Substitutions in a nanobody against a Legionella avidin-family protein

A lone histidine sits among the threonines, isoleucines and charged side chains of a site built mostly from beta strands. The site belongs to the target, an avidin-family protein from Legionella wadsworthii, and the binder is a nanobody. All structures and binding outcomes here are computed predictions, with nothing measured.

Target sequence: MKKYLFVIALFAGSSVFAQSNKSINIEGDYNCTGTEHDTKAKFTCDESIKKTGETYAFTAKCNDGTSFTGTGIYDLKQHQLSIAFRNNRNMEEIGISVKSMRQDGQMIGKWTNLDKSTIGHTTCIKQKT

Starting nanobody: EVQLQASGGGLVQAGGSLRLSCAASGSDVLFSITAWYRQSPGKERELVAKSAGKSITYADSVKGRFTISNDAAKNTVDLQMNSLKPEDTAVYYCNANIADVDDPRFELYNVWGQGTQVTVSS

Predicted starting complex, target first:
Amino acid sequence: MKKYLFVIALFAGSSVFAQSNKSINIEGDYNCTGTEHDTKAKFTCDESIKKTGETYAFTAKCNDGTSFTGTGIYDLKQHQLSIAFRNNRNMEEIGISVKSMRQDGQMIGKWTNLDKSTIGHTTCIKQKT
Amino acid sequence: EVQLQASGGGLVQAGGSLRLSCAASGSDVLFSITAWYRQSPGKERELVAKSAGKSITYADSVKGRFTISNDAAKNTVDLQMNSLKPEDTAVYYCNANIADVDDPRFELYNVWGQGTQVTVSS
């Protein structure tokens, strides 16, 4: 019993290293297009993602003049950033977003506001510096 | 199944203008990277214009004469073509990365439109 576990540990080490090479640099500025969760009306935002420790700072400035700030947690295995955010001028407008991050700088996501039962969508493109 | 429909081609005299439009049909979508390509007889398909967020790229041969624009609200990708030359004669194709908002998976995939003929006479 214990002998086969020792051999598996050597092989498992190689598999773990292969999976850990899937890192994506998600920090940057993004141009995003999305749909409202209720009306499906289209909107655009300039979004920013910056690492601040174990979490990420999120900001958005949208074409209607609204702006948002938030905090995200990144799942390395799923390549997903989960964000809680709020409107900078209306602290009761709180939402969540889940973004799927791609190595090519494109991302897609779903979002909603607190206490809502409908989902909006986004597509984003990382901008060059 | 989302499809792209290109329109606005035709016959025009040199120096004239045309506006091509590419519309998604079959579902509501969000665009990501969008582009126009063209292919002349006996030549390979070439990039004409590409839009990636605020980053826009034009082929040198069309720069200053052609303008790509996206309207997220209308689900269209347009190509305004001004000061047309006989060398612009080609079949024009739109291409876009799209995500279908009605698909529960909501994944990003690439779609080509059917071509629209542009013919510029001297």
């Amino acid at each position: 019993m214990k002998k086969y576990l020792f051999v598996i540990a050597l092989f498992a080490g190689s598999s773990v290293f292969a999976q850990s090479n899937k890192s994506i640099n998600i920090e940057g500025d993004y141009n995003c297009t999305g749909t409202e969760h209720d009306t499906k009306a289209k909107f655009t935002c300039d979004e920013s993602i910056k690492k601040t420790g174990e979490t990420y700072a999120f900001t958005a400035k949208c074409n209607d003049g609204t702006s948002f700030t938030g905090t995200g947690i990144y799942d390395l295995k799923q390549h997903q950033l989960s964000i809680a955010f709020r409107n900078n001028r209306n602290m009761e407008e709180i939402g969540i977003s889940v973004k799927s991050m791609r190595q090519d700088g494109q991302m897609i996501g779903k979002w909603t506001n607190l206490d809502k039962s409908t989902i909006g969508h986004t597509t984003c493109i990382k901008q060059k510096t | 199944e989302v499809q792209l429909q290109a329109s606005g081609g035709g016959l025009v005299q040199a120096g004239g203008s045309l506006r091509l439009s590419c519309a998604a049909s079959g579902s509501d979508v969000l665009f990501s990277i969008t582009a126009w390509y063209r292919q002349s007889p006996g030549k390979e398909r070439e990039l004409v214009a590409k839009s990636a967020g605020k980053s826009i790229t034009y082929a040198d041969s069309v720069k200053g004469r052609f303008t790509i624009s996206n309207d997220a609200a209308k689900n269209t990708v347009d190509l305004q073509m001004n000061s047309l030359k006989p060398e612009d004669t080609a079949v024009y194709y739109c291409n876009a990365n799209i995500a279908d908002v009605d698909d529960p998976r909501f994944e990003l995939y690439n779609v080509w439109g059917q071509g629209t003929q542009v013919t510029v006479s001297s």

Numbering runs sequentially along each chain, without an antibody scheme. Each variant is made from and compared with the working design, meaning the best so far.

Q: Binder Phe106 in CDR3 rests against target Ile108 and His121. Is phenylalanine 106 to isoleucine tolerated without loss of affinity?

A: Yes, predicted affinity is about unchanged, and the working design keeps phenylalanine. Isoleucine contacts target Val98, Ile108 and Lys110, while binder Ala99 also gains contact with Ile108. This new packing may offset the loss of His121.

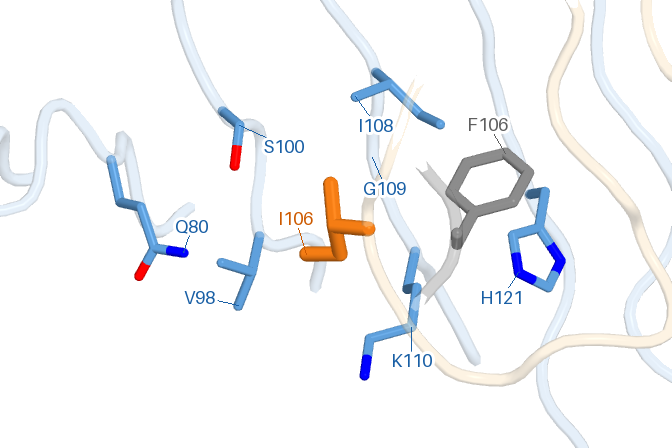
Phenylalanine 106 to isoleucine, with the old side chain gray, the new one orange, and target residues including Val98, Ile108, Lys110 and His121 blue. Only one of the repeated predictions is pictured each time, with dashes for its possible hydrogen bonds; the text goes by what most predictions agree on, which may be fewer bonds.

Q: Binder Ser32 in CDR1 hydrogen-bonds to target Gln106. Can serine 32 to lysine be made without losing binding?

A: No, predicted binding drops sharply. The variant has no reliable docked arrangement, perhaps because a long side chain cannot fit where the small serine sits.

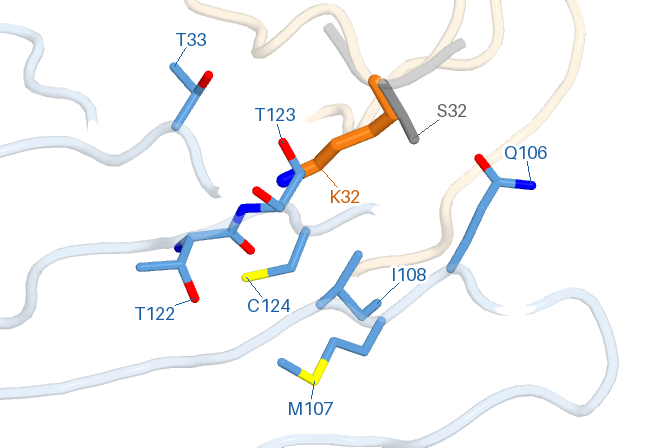
Serine 32 to lysine, overlaid on the earlier pose near target Gln106, Ile108 and Thr123.

Q: Binder Val29 in CDR1 makes a backbone hydrogen bond to target Lys42. After valine 29 to leucine, does binding go down?

A: Yes, computed binding falls a long way, and the nanobody's placement becomes uncertain. The contacts do not explain this, since leucine offers the same backbone. Valine's branching near the main chain may help shape the loop.

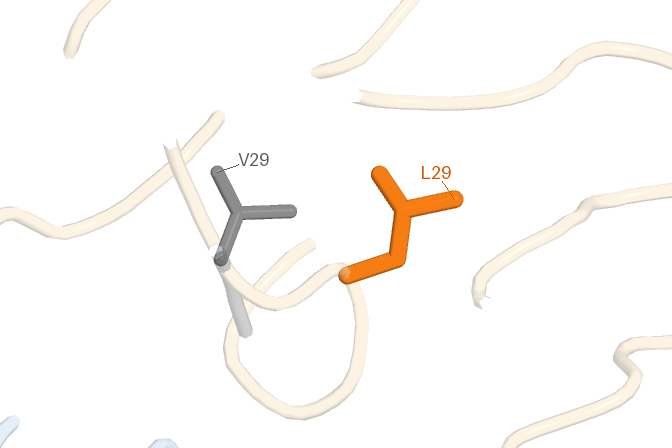
Valine 29 to leucine, overlaid on the earlier pose, with no target residue close enough to draw.

Q: Binder Leu30 in CDR1 nestles against target Thr33, Gly34, Thr35, Lys42, His121, Thr122 and Thr123. What is the expected effect of leucine 30 to asparagine?

A: It is expected to diminish binding greatly, and no dependable complex emerges. Leucine seems to match this patch in both shape and hydrophobicity, whereas a polar amide is costly to bury.

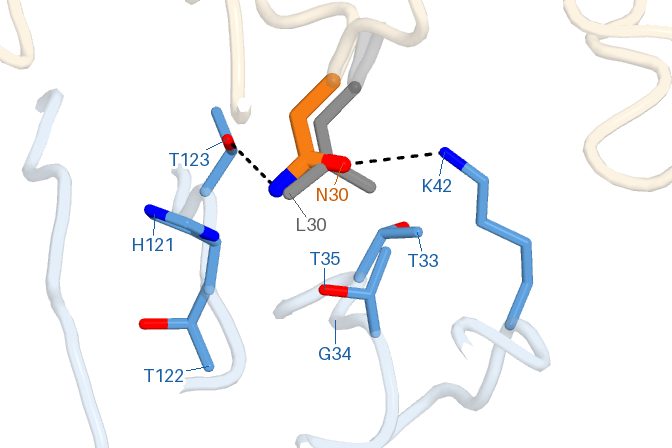
Leucine 30 to asparagine beside target Thr33, Thr35, Lys42 and His121.

Q: Back at binder Phe106, which lies on target Ile108 and His121, is phenylalanine 106 to glutamine tolerated?

A: No, much of the predicted affinity is lost, and the new contacts cannot be trusted. Since isoleucine serves here and glutamine does not, the position probably needs hydrophobic bulk more than an aromatic ring.

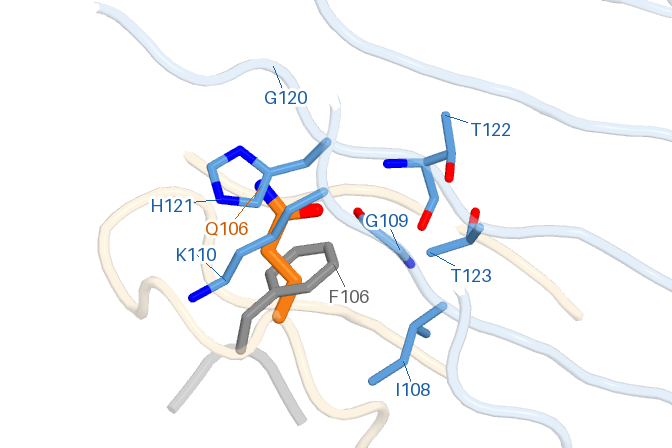
Phenylalanine 106 to glutamine, superimposed on the earlier pose near target Ile108, Lys110 and His121.

Q: Binder Leu108 in CDR3 leans on target Arg102, Gln106 and Ile108. Can leucine 108 to lysine be introduced without sacrificing binding?

A: No, modelled binding is far weaker, with no well-defined bound position. Lysine likely gives up snug nonpolar packing and brings a positive charge near target Arg102.

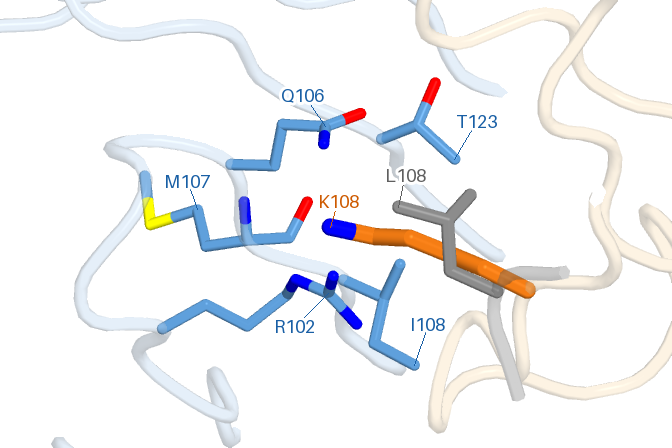
Leucine 108 to lysine, overlaid on the earlier pose near target Arg102, Gln106 and Ile108.

Q: Binder Lys54 in CDR2 forms a salt bridge with target Asp46 and a backbone hydrogen bond to target Gln127. Does binding fall after lysine 54 to arginine?

A: No, predicted binding rises instead, and this variant becomes the working design. Arginine keeps both interactions, and binder Ala52 gains a backbone hydrogen bond to target Gln127. The longer side chain, with its broad charged tip, may reach Asp46 while letting the loop settle more favorably.

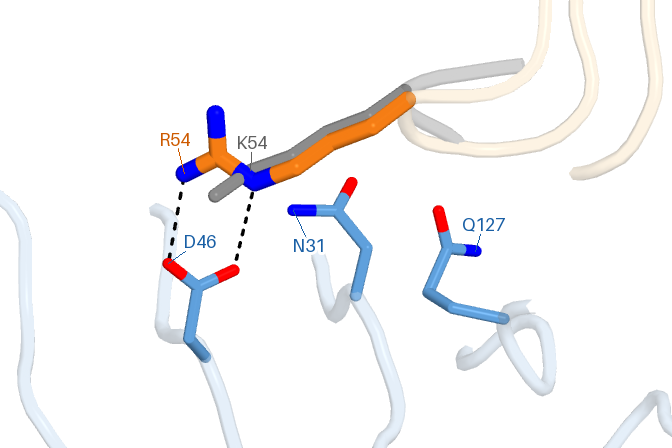
Lysine 54 to arginine with target Asn31, Asp46 and Gln127.

Q: Binder Leu30 occupies the threonine-rich patch beside target Gly34 and His121. What should leucine 30 to phenylalanine do to binding?

A: It is predicted to weaken binding severely, and the nanobody cannot be placed with confidence. Together with the asparagine variant, this suggests that fit matters as well as hydrophobicity, the ring being too large or rigid.

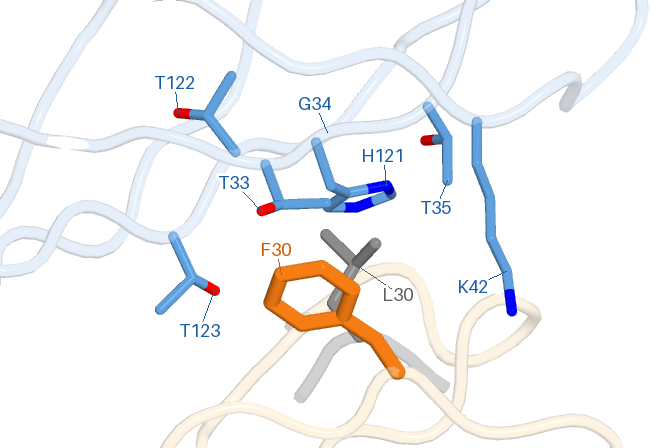
Leucine 30 to phenylalanine beside target Gly34, Thr35, His121 and Thr123.

Q: Binder Ser55 in CDR2 only grazes target Gln127. Is serine 55 to aspartate tolerated without loss of affinity?

A: Yes, and predicted affinity even improves, so Asp55 joins Arg54 in the working design. Aspartate lies against target Gln127 and Lys128 and hydrogen-bonds to the Lys128 backbone. A carboxylate is a good hydrogen-bond acceptor, and its charge plausibly suits this lysine-rich end of the target, although no salt bridge appears.

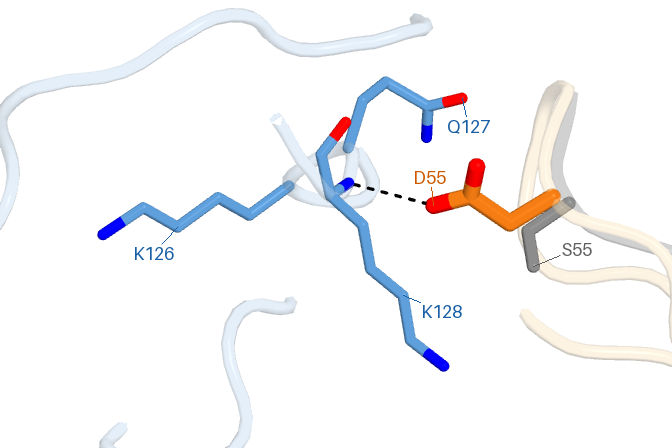
Serine 55 to aspartate with target Lys126, Gln127 and Lys128.

Q: Binder Leu30 still contacts target Thr33 through Thr35, Lys42, and His121 through Thr123. With both CDR2 substitutions present, can leucine 30 to asparagine be made without losing binding?

A: No, computed binding again drops steeply, with no credible docking. The added CDR2 contacts apparently cannot make up for the leucine's packing.

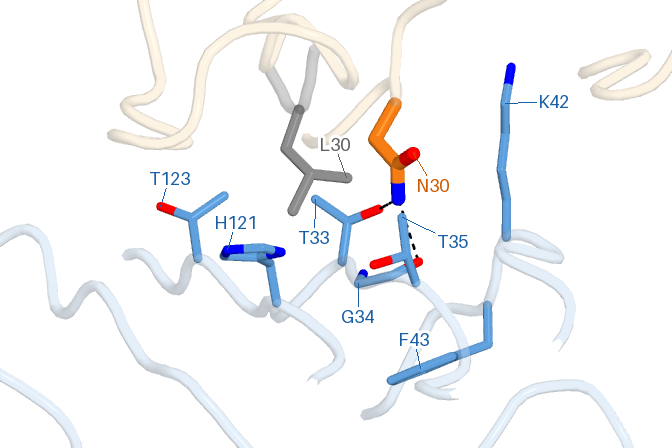
Leucine 30 to asparagine near target Thr33, Lys42, Phe43 and His121.

Q: Binder Leu108 sits against target Arg102, Gln106 and Ile108. After leucine 108 to glycine, does binding go down?

A: Yes, predicted binding goes far down. Glycine merely brushes target Ile108, and two hydrogen bonds vanish: binder Phe31 to target Thr123, and binder Asn97 to target Gln106. Taken with the lysine result, this suggests that leucine's nonpolar bulk both supplies contact and braces its neighbors.

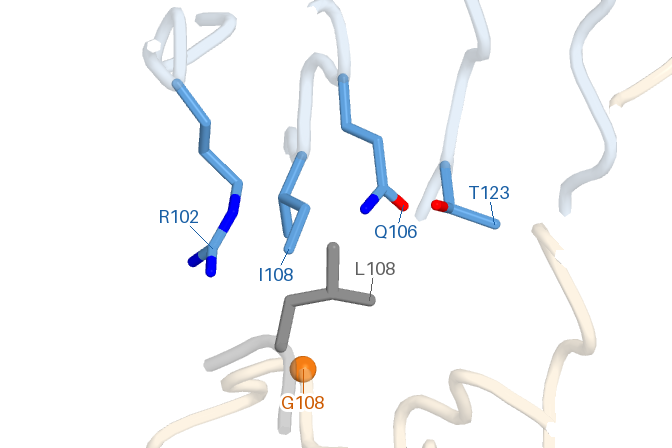
Leucine 108 to glycine with target Arg102, Gln106, Ile108 and Thr123.

Q: Binder Ala99 in CDR3 has only slight contact with target Thr123. What is the expected effect of alanine 99 to glutamate?

A: A large loss of binding is expected, and the bound geometry is unresolved. There may be too little room for a longer, charged side chain, so light contact need not mean free space.

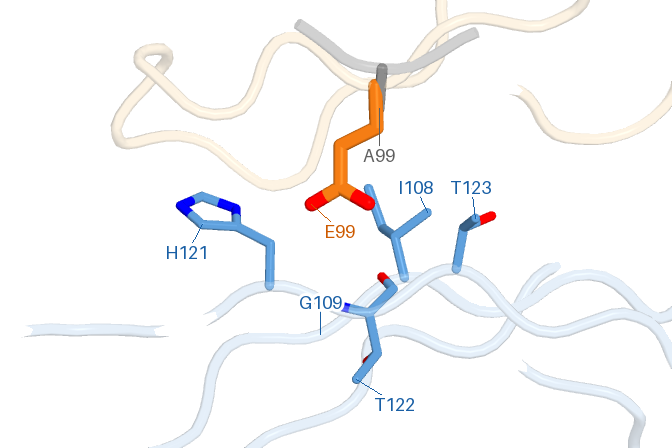
Alanine 99 to glutamate near target Ile108, His121 and Thr123.

Q: Binder Ser32 hydrogen-bonds to target Gln106 and now also touches target Ile125. Is serine 32 to phenylalanine tolerated?

A: No, predicted affinity falls heavily, and no trustworthy complex results. Lysine and phenylalanine differ in chemistry but are both large, which points to crowding, along with loss of the serine hydroxyl.

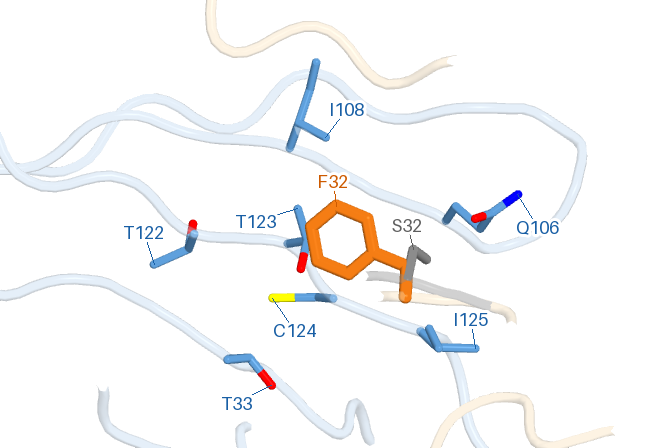
Serine 32 to phenylalanine, superimposed on the earlier pose near target Gln106, Thr123 and Ile125.

Q: Binder Phe31 in CDR1 makes a backbone hydrogen bond to target Thr123. Can phenylalanine 31 to asparagine be made at no cost to binding?

A: No, modelled binding drops greatly, and the docking becomes unreliable. A backbone bond alone does not explain why the side chain matters. The ring may support the shape of CDR1.

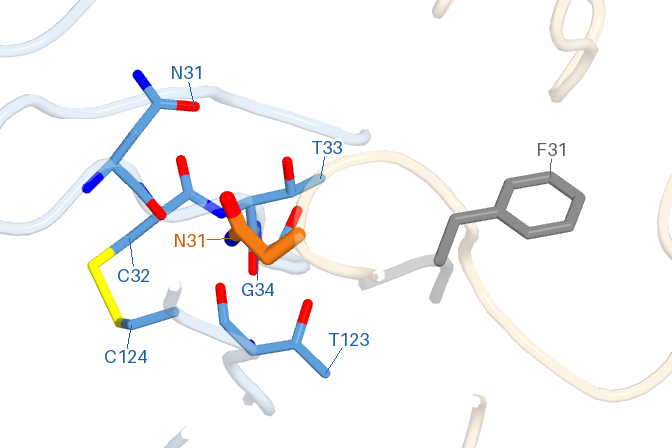
Phenylalanine 31 to asparagine, overlaid on the earlier pose near target Thr33, Thr123 and Cys124.

Q: Binder Val101 in CDR3 touches target His121. Does binding decline after valine 101 to leucine?

A: No, predicted binding stays about level, and the working design keeps valine. Leucine retains target His121 and also reaches target Thr35, but the extra contact seems to add little.

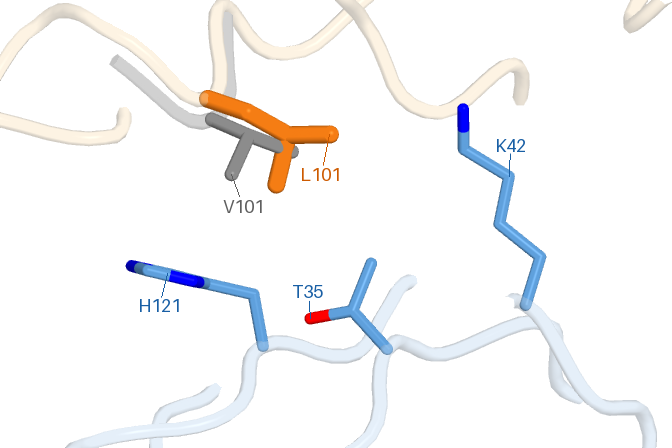
Valine 101 to leucine with target Thr35, Lys42 and His121.

Q: At that same contact with target His121, what is the expected effect of changing binder valine 101 to alanine?

A: Essentially no effect is expected, and valine again stays. Alanine still touches His121, and binder Phe106 gains contact with target Gly109. Meanwhile binder Asp28 loses its salt bridge to target Lys42, and binder Leu30 loses contact with target Thr33 and Lys42. Size at position 101 appears to matter little over this range.

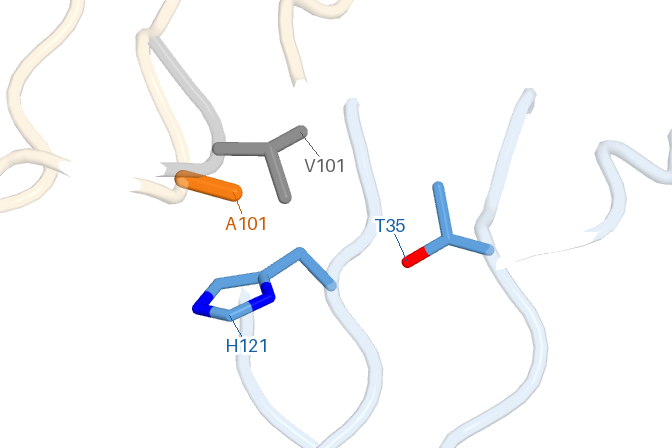
Valine 101 to alanine with target Thr35 and His121.

Q: Given the backbone hydrogen bond between binder Phe31 and target Thr123, is phenylalanine 31 to glycine tolerated?

A: No, computed affinity is far lower. The backbone bond switches to target Thr33, and binder Leu30 no longer reaches target Thr123. This shift, like the asparagine result, fits the idea that the ring holds CDR1 in register.

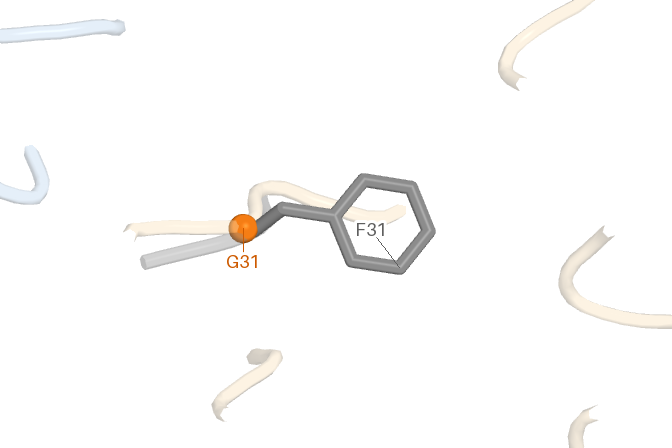
Phenylalanine 31 to glycine, with no target residue near enough to show.

Q: Binder Asp28 in CDR1 forms a salt bridge with target Lys42. Can aspartate 28 to glycine be made without losing binding?

A: Yes, binding is predicted to hold roughly steady, though the substitution is not carried forward. Glycine makes no consistent target contact. The bridge probably contributes little, as is common for charge pairs exposed to water.

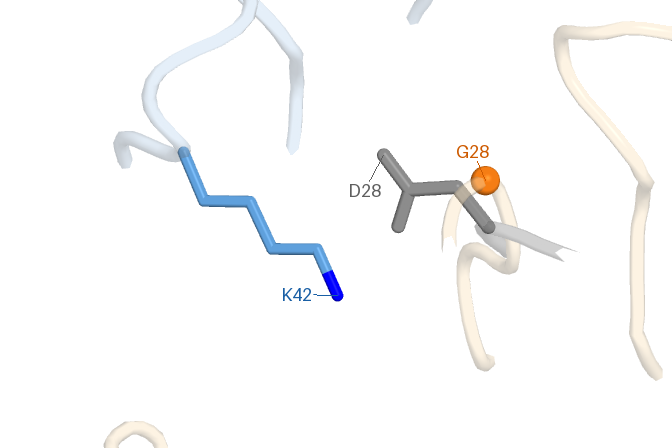
Aspartate 28 to glycine with target Lys42.

The best design overall carries lysine 54 to arginine and serine 55 to aspartate. Its predicted binding is far better than that of the starting nanobody, and its interface is modelled with confidence.

Final nanobody: EVQLQASGGGLVQAGGSLRLSCAASGSDVLFSITAWYRQSPGKERELVAKSAGRDITYADSVKGRFTISNDAAKNTVDLQMNSLKPEDTAVYYCNANIADVDDPRFELYNVWGQGTQVTVSS

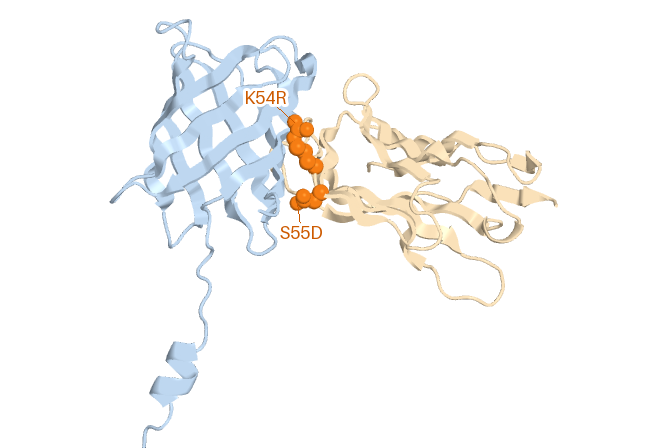
The whole final complex, with the target pale blue, the binder pale orange, and side chains that differ from the start as orange spheres.

For this target, the predictions favor a binder anchored by well-fitted hydrophobic side chains. These are leucine at binder position 30 on the threonine-rich patch by target His121, leucine at binder position 108 against target Arg102, Gln106 and Ile108, and phenylalanine or isoleucine at binder position 106. In CDR1 they also favor Phe31, probably for loop shape, and the small Ser32, which hydrogen-bonds to target Gln106.

The predicted gains come from polar contacts in CDR2, with binder Arg54 facing target Asp46 and binder Asp55 meeting target Gln127 and Lys128. There is latitude at binder position 101, which accepts alanine, valine or leucine, and at position 28, which accepts glycine.

In the binder, the predictions argue against polar replacements for the hydrophobic anchors, an aromatic ring at 30, large side chains at 32, glutamate at 99, asparagine at 31, and glycine at 31 or 108. They also favor keeping Val29, where even the similar leucine costs much of the predicted binding.